The target is a bacterial multi-ubiquitin domain-containing protein, or possibly one domain of it. The site combines a proline-rich loop near the N-terminus, a short helix with acidic and hydrophobic side chains, and the strands and loops beside them.

Target sequence: MSALPNVKPYDPGDKAPKPEKTVTIVINGQQKTVGKQEELTFEEVVTLSGEVPSPGSVGVQYSIQYTRGHGSKPAGTLVEGQSVKVKDGMEFDVTPTNRS

The binder is a 126-residue nanobody, starting from: QVQLVESGGGLVQPGGSLRLSCAASGFSPLFKSRLRMGWFRQAPGQGLEAVAAILISSGSTYYADSVKGRFTISRDNSKNTLYLQMNSLRAEDTAVYYCAAQSVNYPPILINPLYWGQGTLVTVSS

This is the structural model for those sequences.
Amino acid sequence: MSALPNVKPYDPGDKAPKPEKTVTIVINGQQKTVGKQEELTFEEVVTLSGEVPSPGSVGVQYSIQYTRGHGSKPAGTLVEGQSVKVKDGMEFDVTPTNRS
Amino acid sequence: QVQLVESGGGLVQPGGSLRLSCAASGFSPLFKSRLRMGWFRQAPGQGLEAVAAILISSGSTYYADSVKGRFTISRDNSKNTLYLQMNSLRAEDTAVYYCAAQSVNYPPILINPLYWGQGTLVTVSS
Repeated sequence: MSALPNVKPYDPGDKAPKPEKTVTIVINGQQKTVGKQEELTFEEVVTLSGEVPSPGSVGVQYSIQYTRGHGSKPAGTLVEGQSVKVKDGMEFDVTPTNRS
Repeated sequence: QVQLVESGGGLVQPGGSLRLSCAASGFSPLFKSRLRMGWFRQAPGQGLEAVAAILISSGSTYYADSVKGRFTISRDNSKNTLYLQMNSLRAEDTAVYYCAAQSVNYPPILINPLYWGQGTLVTVSS
């Protein structure tokens, strides 16, 4: 799933450092490799999902549910301003929402 | 709620200069730690092109080859404001310019911005 904007490929040059260890998570049925012990913010999960809005769009909302998380909170909702610690096999469901 | 508001666009002759501003608000502290902001542009009938970007934590910058040496991206940390100084403007710089924000994650595949402004028009014409 690619993003909706038709952005020409580019290399921003300021890429995040490659982590020493990684885990595999699942976002909308697609495997993603992220750093082990990373906390992912709401915004980062949306970005990794590819569900980002078109250029010039404002006010788009998202719903994020997760499962197979860490033992004390293995499932829940991730909302804007929050983050969650990742674990191998953790699953995310990211859905754009319309409040109308 | 995140808001990005561009200003500073307008009509300018070739060889002229403009400074674009993007006032930003509403970012969570967690998001800001890995925040990249930048400018994208879209000319009539063309696709979207990344122009310049800056990683907020380090100040590391990116420029498209078409603008290197003419455009400078910068930021005022105290005002949460992003700037694009555009010098030596050419007709081909005519476009709607968008301020945008995204997280810099590993792996950085298909890094489309999550937050966008509504855009400001720059017209370079005799």

Every structure and binding outcome here is computed, not measured. Numbering runs sequentially along each chain and follows no antibody scheme. Each trial mutates the best design so far.

In trial 1, V104D/L114N greatly weakens the predicted association relative to the starting design. Beforehand, binder Val104 rests against target Lys15 and Ala16, and binder Leu114 against target Glu43, Val46 and Tyr62. The variant has no reliable placement, plausibly because polar groups suit these CDR3 packing positions poorly. Neither mutation is kept.

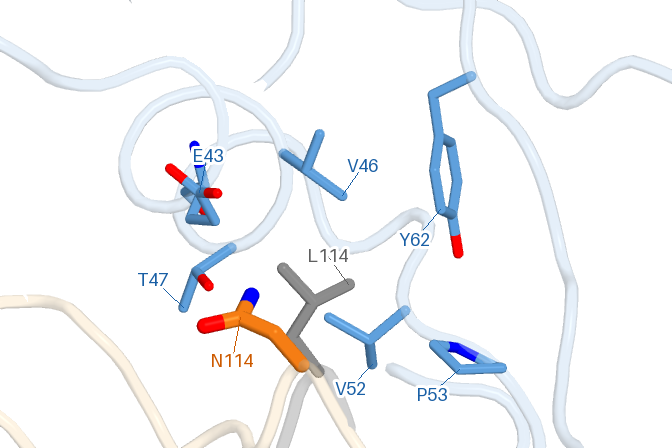
L114N overlaid on the earlier pose, with the old side chain gray, the new one orange and target residues, including Glu43, Val46 and Tyr62, blue. Only one of the repeated predictions is pictured each time, with dashes for its possible hydrogen bonds; only those that persist from model to model count as bonds in the text.

Trial 2 puts S28N/L114Y on the binder, and predicted affinity increases. Binder Tyr114 keeps leucine's partners and adds target Phe42, Thr47 and Pro53, suggesting that a ring covers the helix more fully. In CDR1, Asn28 gains a hydrogen bond to the backbone of target Gly81. Either could contribute, and both are carried forward.

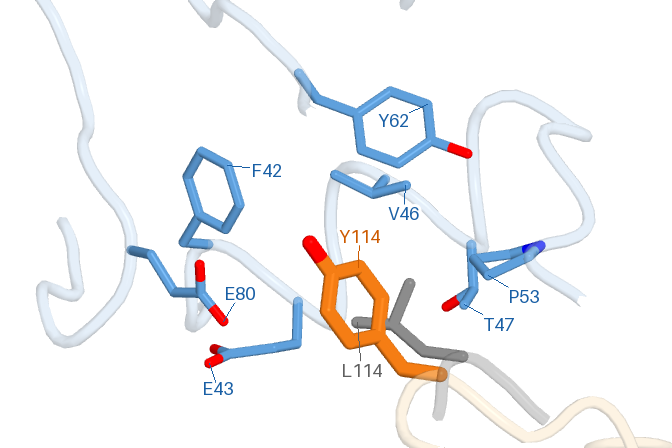
L114Y among target Phe42, Glu43, Val46, Thr47 and Pro53.

For modelled binding, N28S/I109V in trial 3 is beneficial. The binder's restored Ser28 still lies against target Gly81, without the hydrogen bond. CDR3 position 109 trades a glancing contact with target Tyr10 for one with Pro9. The contacts do not explain the gain, but both mutations are kept.

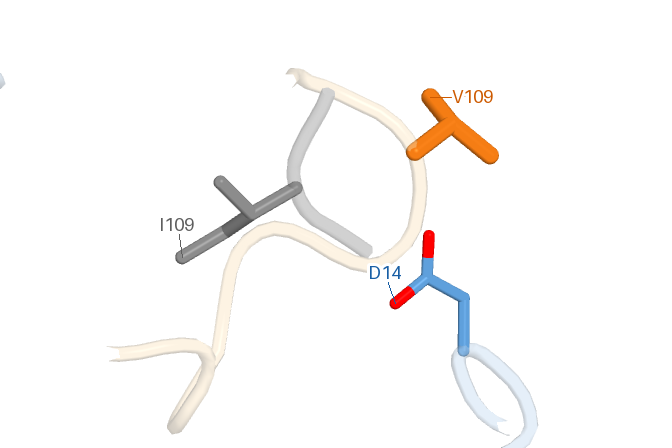
I109V shown with target Asp14.

Consider R34K/P108R in trial 4, which makes predicted binding far worse. In CDR1, Arg34 forms salt bridges with target Glu38 and Glu44 and a hydrogen bond to the Glu39 backbone, while binder Pro108 only grazes target Asp14. No dependable complex emerges for the variant. Lysine may be unable to span the partners of arginine's branched tip, though losing proline could also loosen CDR3. Both are dropped.

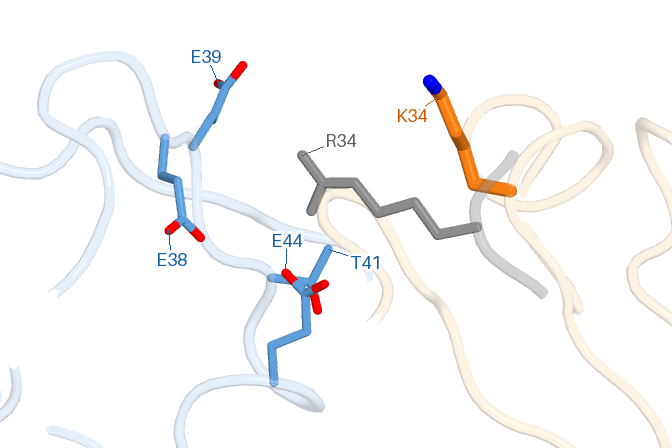
R34K beside target Glu38, Glu39, Thr41 and Glu44.

Relative to the best design so far, R36S/Y62D in trial 5 greatly weakens the computed association and is discarded. Binder position 36 loses its salt bridge to target Asp14. In CDR2, Tyr62 lies against target Pro9, whereas aspartate merely brushes Tyr10. The binder shifts and loses CDR1 contacts, suggesting that its hold on the N-terminal loop helps set the whole pose.

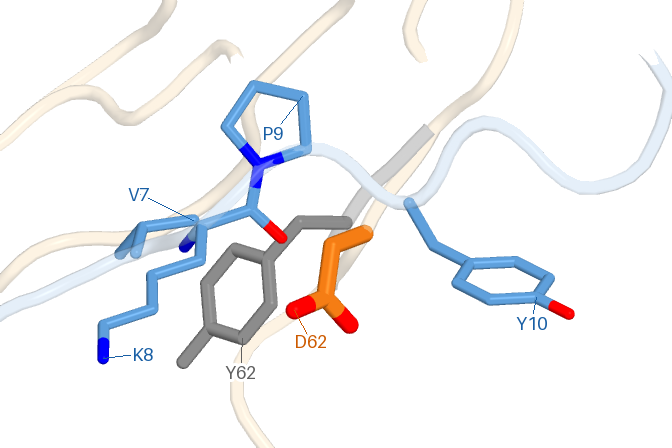
Y62D near target Pro9 and Tyr10, with the old binder overlaid on the new pose.

Trial 6 introduces F31T/Y114F, and predicted affinity falls sharply. Binder Thr31 hydrogen-bonds to target Glu43 in place of phenylalanine's packing. Binder Phe114 keeps all of tyrosine's partners, but contacts with target Glu80 and Gly81 disappear elsewhere. The cost could come from the missing ring at 31, the missing hydroxyl at 114, or both. Neither mutation stays.

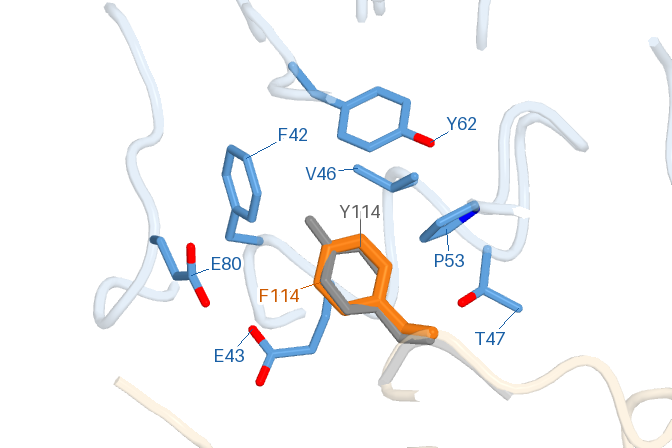
Y114F among target Phe42, Glu43, Val46, Pro53 and Tyr62.

For predicted binding, R36E/P108N in trial 7 is very harmful and is set aside. Binder Arg36 pairs with target Asp14, which binder Pro108 scarcely reaches, and the variant cannot be placed with confidence. Repulsion between the new glutamate and that aspartate is a reasonable explanation, although the proline change is not tested separately.

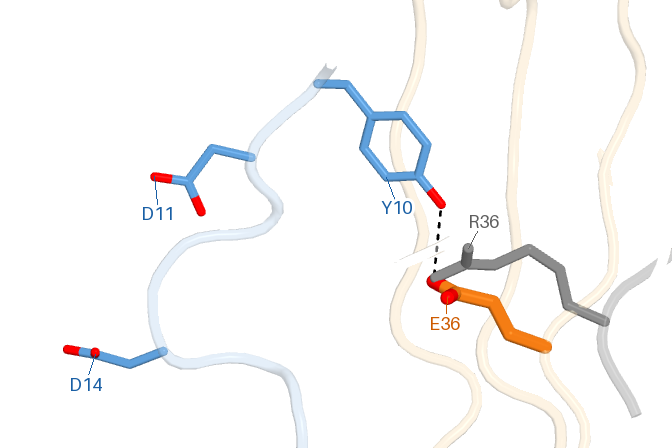
R36E near target Tyr10, Asp11 and Asp14.

Take R34K/Y114F in trial 8, which severely worsens modelled binding. It alters both the binder's link to target Glu38, Glu39 and Glu44 and the ring lying on the helix, and no trustworthy pose remains. Each mutation looks conservative, yet each has now appeared in two poor pairs, so the exact end groups may matter. Both are dropped.

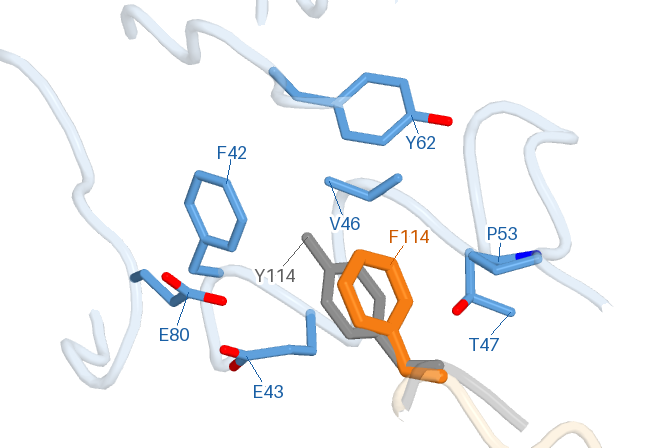
Y114F with target Glu43, Val46, Tyr62 and Glu80.

Against the best design so far, L55R/V109H in trial 9 strengthens the predicted association. In CDR2, Leu55 has no consistent partner, but Arg55 lies against target Asp14 and forms a salt bridge with it. Binder Ser58 gains a hydrogen bond to the same aspartate, while binder Arg36 loses its bridge. Since binder His109 makes no lasting contact, the new charge pair is the likelier cause, though it is not isolated. Both mutations go forward.

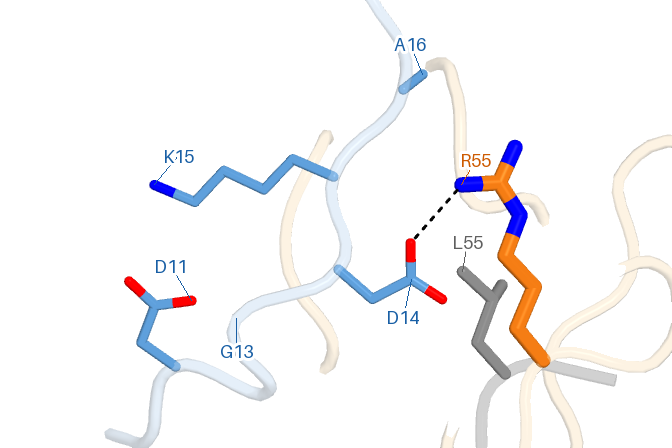
L55R beside target Gly13, Asp14 and Lys15.

Trial 10 places F31Y/Y114L on the binder, and computed affinity drops steeply. Binder Tyr31 still meets target Glu43, but binder Leu114 gives up target Thr47 and Pro53. This mirrors trial 2 and supports a preference for tyrosine at 114, although the added hydroxyl at 31 may also cost something. The pair is discarded.

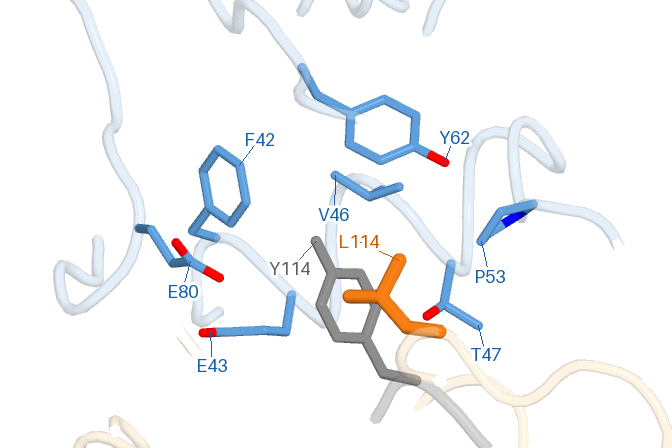
Y114L among target Glu43, Val46, Thr47, Pro53 and Tyr62.

For predicted binding, P107D/L110V in trial 11 is about neutral. Binder Pro107 rests on target Thr47, whereas aspartate only skims target Leu48. Binder Val110 lightly touches both, where leucine has no steady partner. Binder Arg34 also loses its bridge to target Glu38. These CDR3 positions appear tolerant, but the mutations are not adopted.

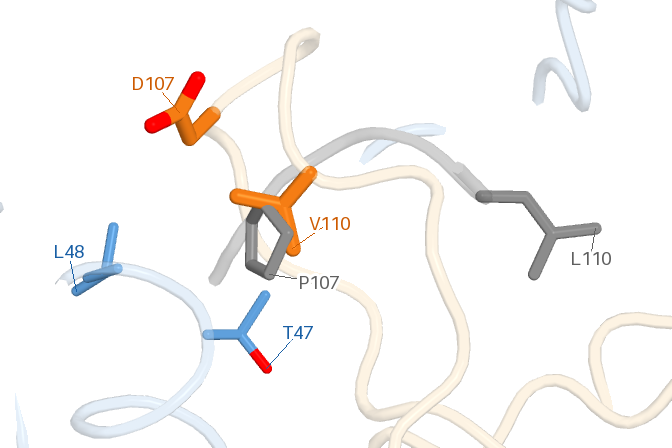
P107D/L110V near target Thr47 and Leu48, with the old binder overlaid on the new pose.

Consider I111L/N112I in trial 12, which improves modelled binding. Binder position 111 stays at the fringe of target Tyr10, and position 112 sits against target Val52 before and after. Isoleucine may be a better neighbour for valine than a polar amide is, but no new contact accounts for the gain. Both mutations are retained.

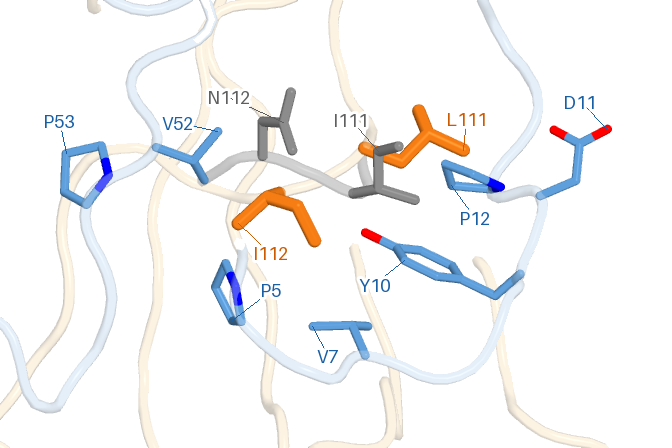
I111L/N112I with target Tyr10, Val52 and Pro53.

Relative to the best design so far, R55H/Y106T in trial 13 weakens the predicted association. Binder His55 still touches target Asp14 but lacks arginine's salt bridge and backbone hydrogen bond, and binder Arg36 resumes its bridge. In CDR3, Tyr106 spans target Lys18, Pro19, Thr33 and Val34, while threonine reaches only Pro19. Either loss could explain the decline, and neither mutation is kept.

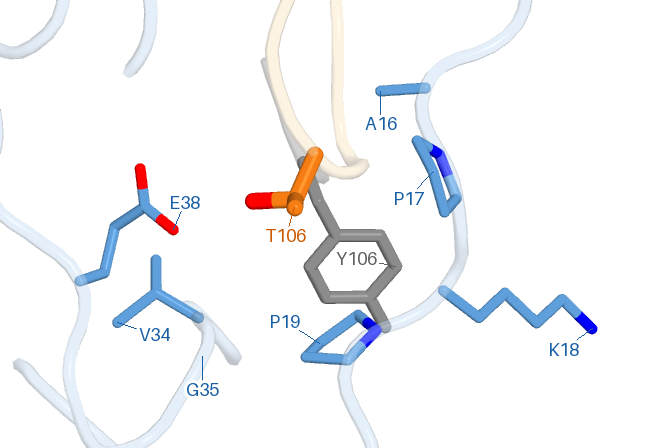
Y106T beside target Lys18, Pro19 and Val34.

Trial 14 introduces L30S/Y62N, and predicted affinity decreases greatly. Binder Leu30 lies across target Glu39 and Thr41, where serine finds no stable contact. Binder Tyr62 covers target Tyr10, Asp11 and Pro12, a stretch that asparagine hardly reaches. The pose shifts, as in trial 5, consistent with these larger side chains bracing the binder. Both mutations are dropped.

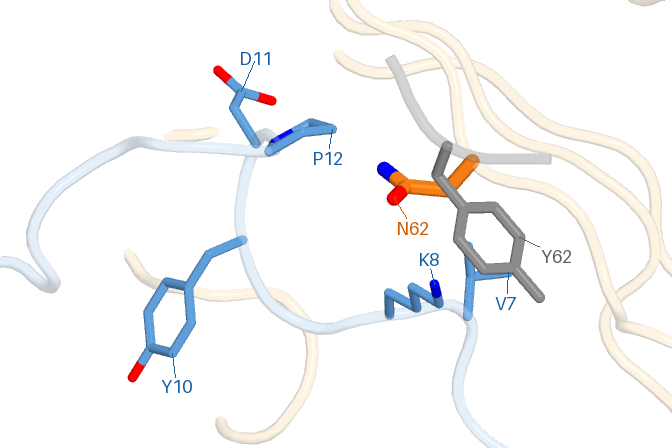
Y62N near target Tyr10, Asp11 and Pro12.

For computed binding, Y106I/Y114I in trial 15 is very harmful. Binder Ile106 leaves the patch around target Pro19 for Glu44 and Thr47, and binder Ile114 touches target Tyr62 but loses Pro53. Binder Arg55 also loses its bridge to target Asp14. Branched aliphatic side chains seem unable to replace one or both broad rings, so the tyrosines stay.

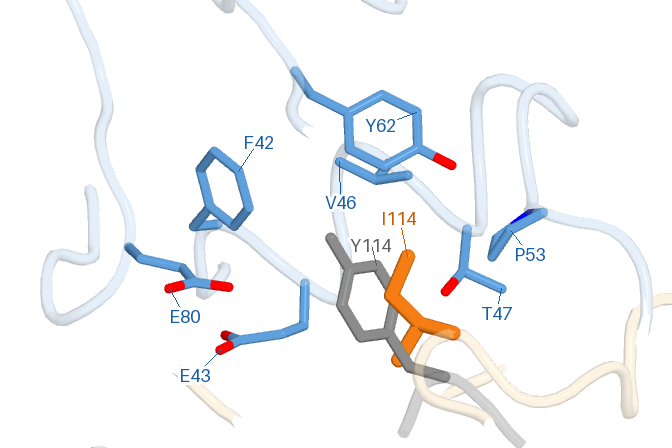
Y114I among target Glu43, Val46, Pro53 and Tyr62.

Take L30S/R55L in trial 16, which leaves predicted binding much worse. Binder Ser30 lets go of target Glu39 and Thr41, and binder Leu55 touches target Asp14 without any polar bond. As in trial 14, binder Arg34 loses its bridge to target Glu38, hinting that Leu30 helps position it. The pair is not carried forward.

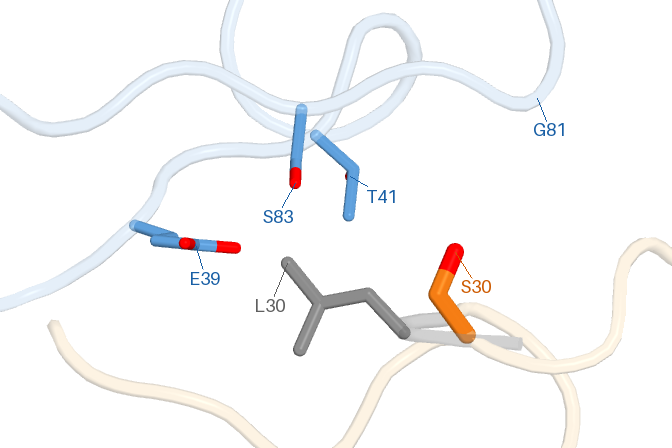
L30S with target Glu39, Thr41 and Gly81.

Compared with the best design so far, L30Y/S103K in trial 17 greatly weakens the modelled association. Binder Tyr30 keeps target Thr41 but not Glu39, while binder Lys103 replaces serine's hydrogen bond to target Glu44 with a salt bridge. Binder Ser28, Phe31 and Arg34 each lose a contact, so the added bulk may displace CDR1. Neither mutation is kept.

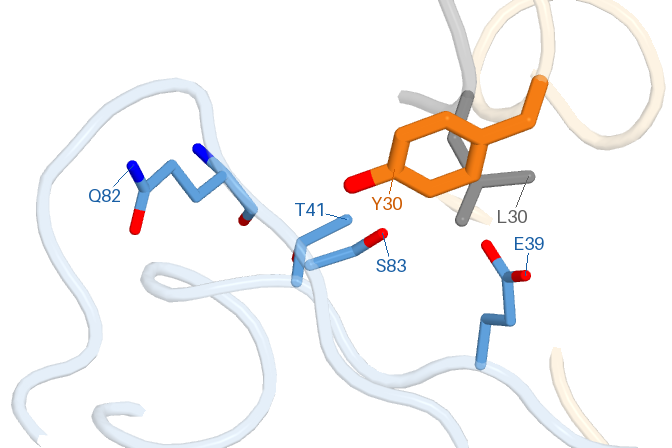
L30Y beside target Glu39, Thr41, Gln82 and Ser83.

The best design overall comes from trial 12. It carries L55R/I109H/I111L/N112I/L114Y relative to the start, is predicted to bind far better, and has a confidently modelled interface.

Final sequence: QVQLVESGGGLVQPGGSLRLSCAASGFSPLFKSRLRMGWFRQAPGQGLEAVAAIRISSGSTYYADSVKGRFTISRDNSKNTLYLQMNSLRAEDTAVYYCAAQSVNYPPHLLIPYYWGQGTLVTVSS

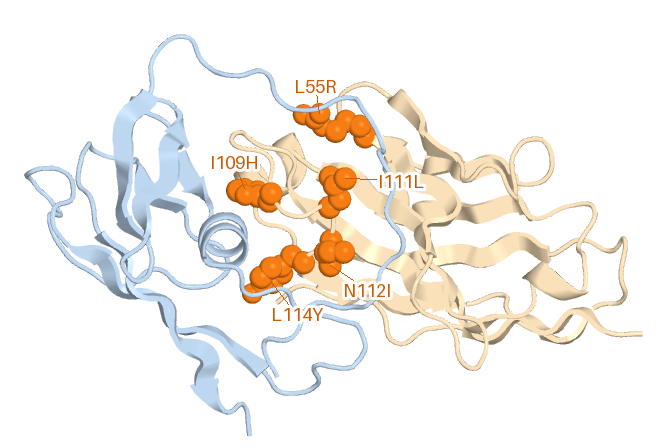
The final complex, with the target pale blue, the binder pale orange and side chains that differ from the start as orange spheres.

The predictions favor a binder that meets the target's acidic residues with arginines. Binder Arg34 engages target Glu38, Glu39 and Glu44, while binder Arg55 pairs with target Asp14 and binder Arg36 holds the adjacent backbone. Smaller polar side chains, Ser103 and Asn105 in CDR3, hydrogen-bond to target Glu44.

For packing, they favor tyrosine at three binder positions: 114 against target Glu43, Val46 and Pro53, 106 on the patch around target Pro19, and 62 along target Tyr10 to Pro12. Binder Leu30, Phe31 and Ile112 add hydrophobic surface against target Thr41, Glu43 and Val52, respectively. The binder's framework Leu48 pairs its backbone with target Asn6 and Lys8, though no trial tests it.

Binder positions 107 and 109 to 111 appear more forgiving. The predictions argue against shrinking the aromatic side chains, replacing Arg34 with lysine, putting an acid opposite target Asp14, or making binder position 30 much smaller or larger. Because the mutations all come in pairs, each single-position preference remains an inference.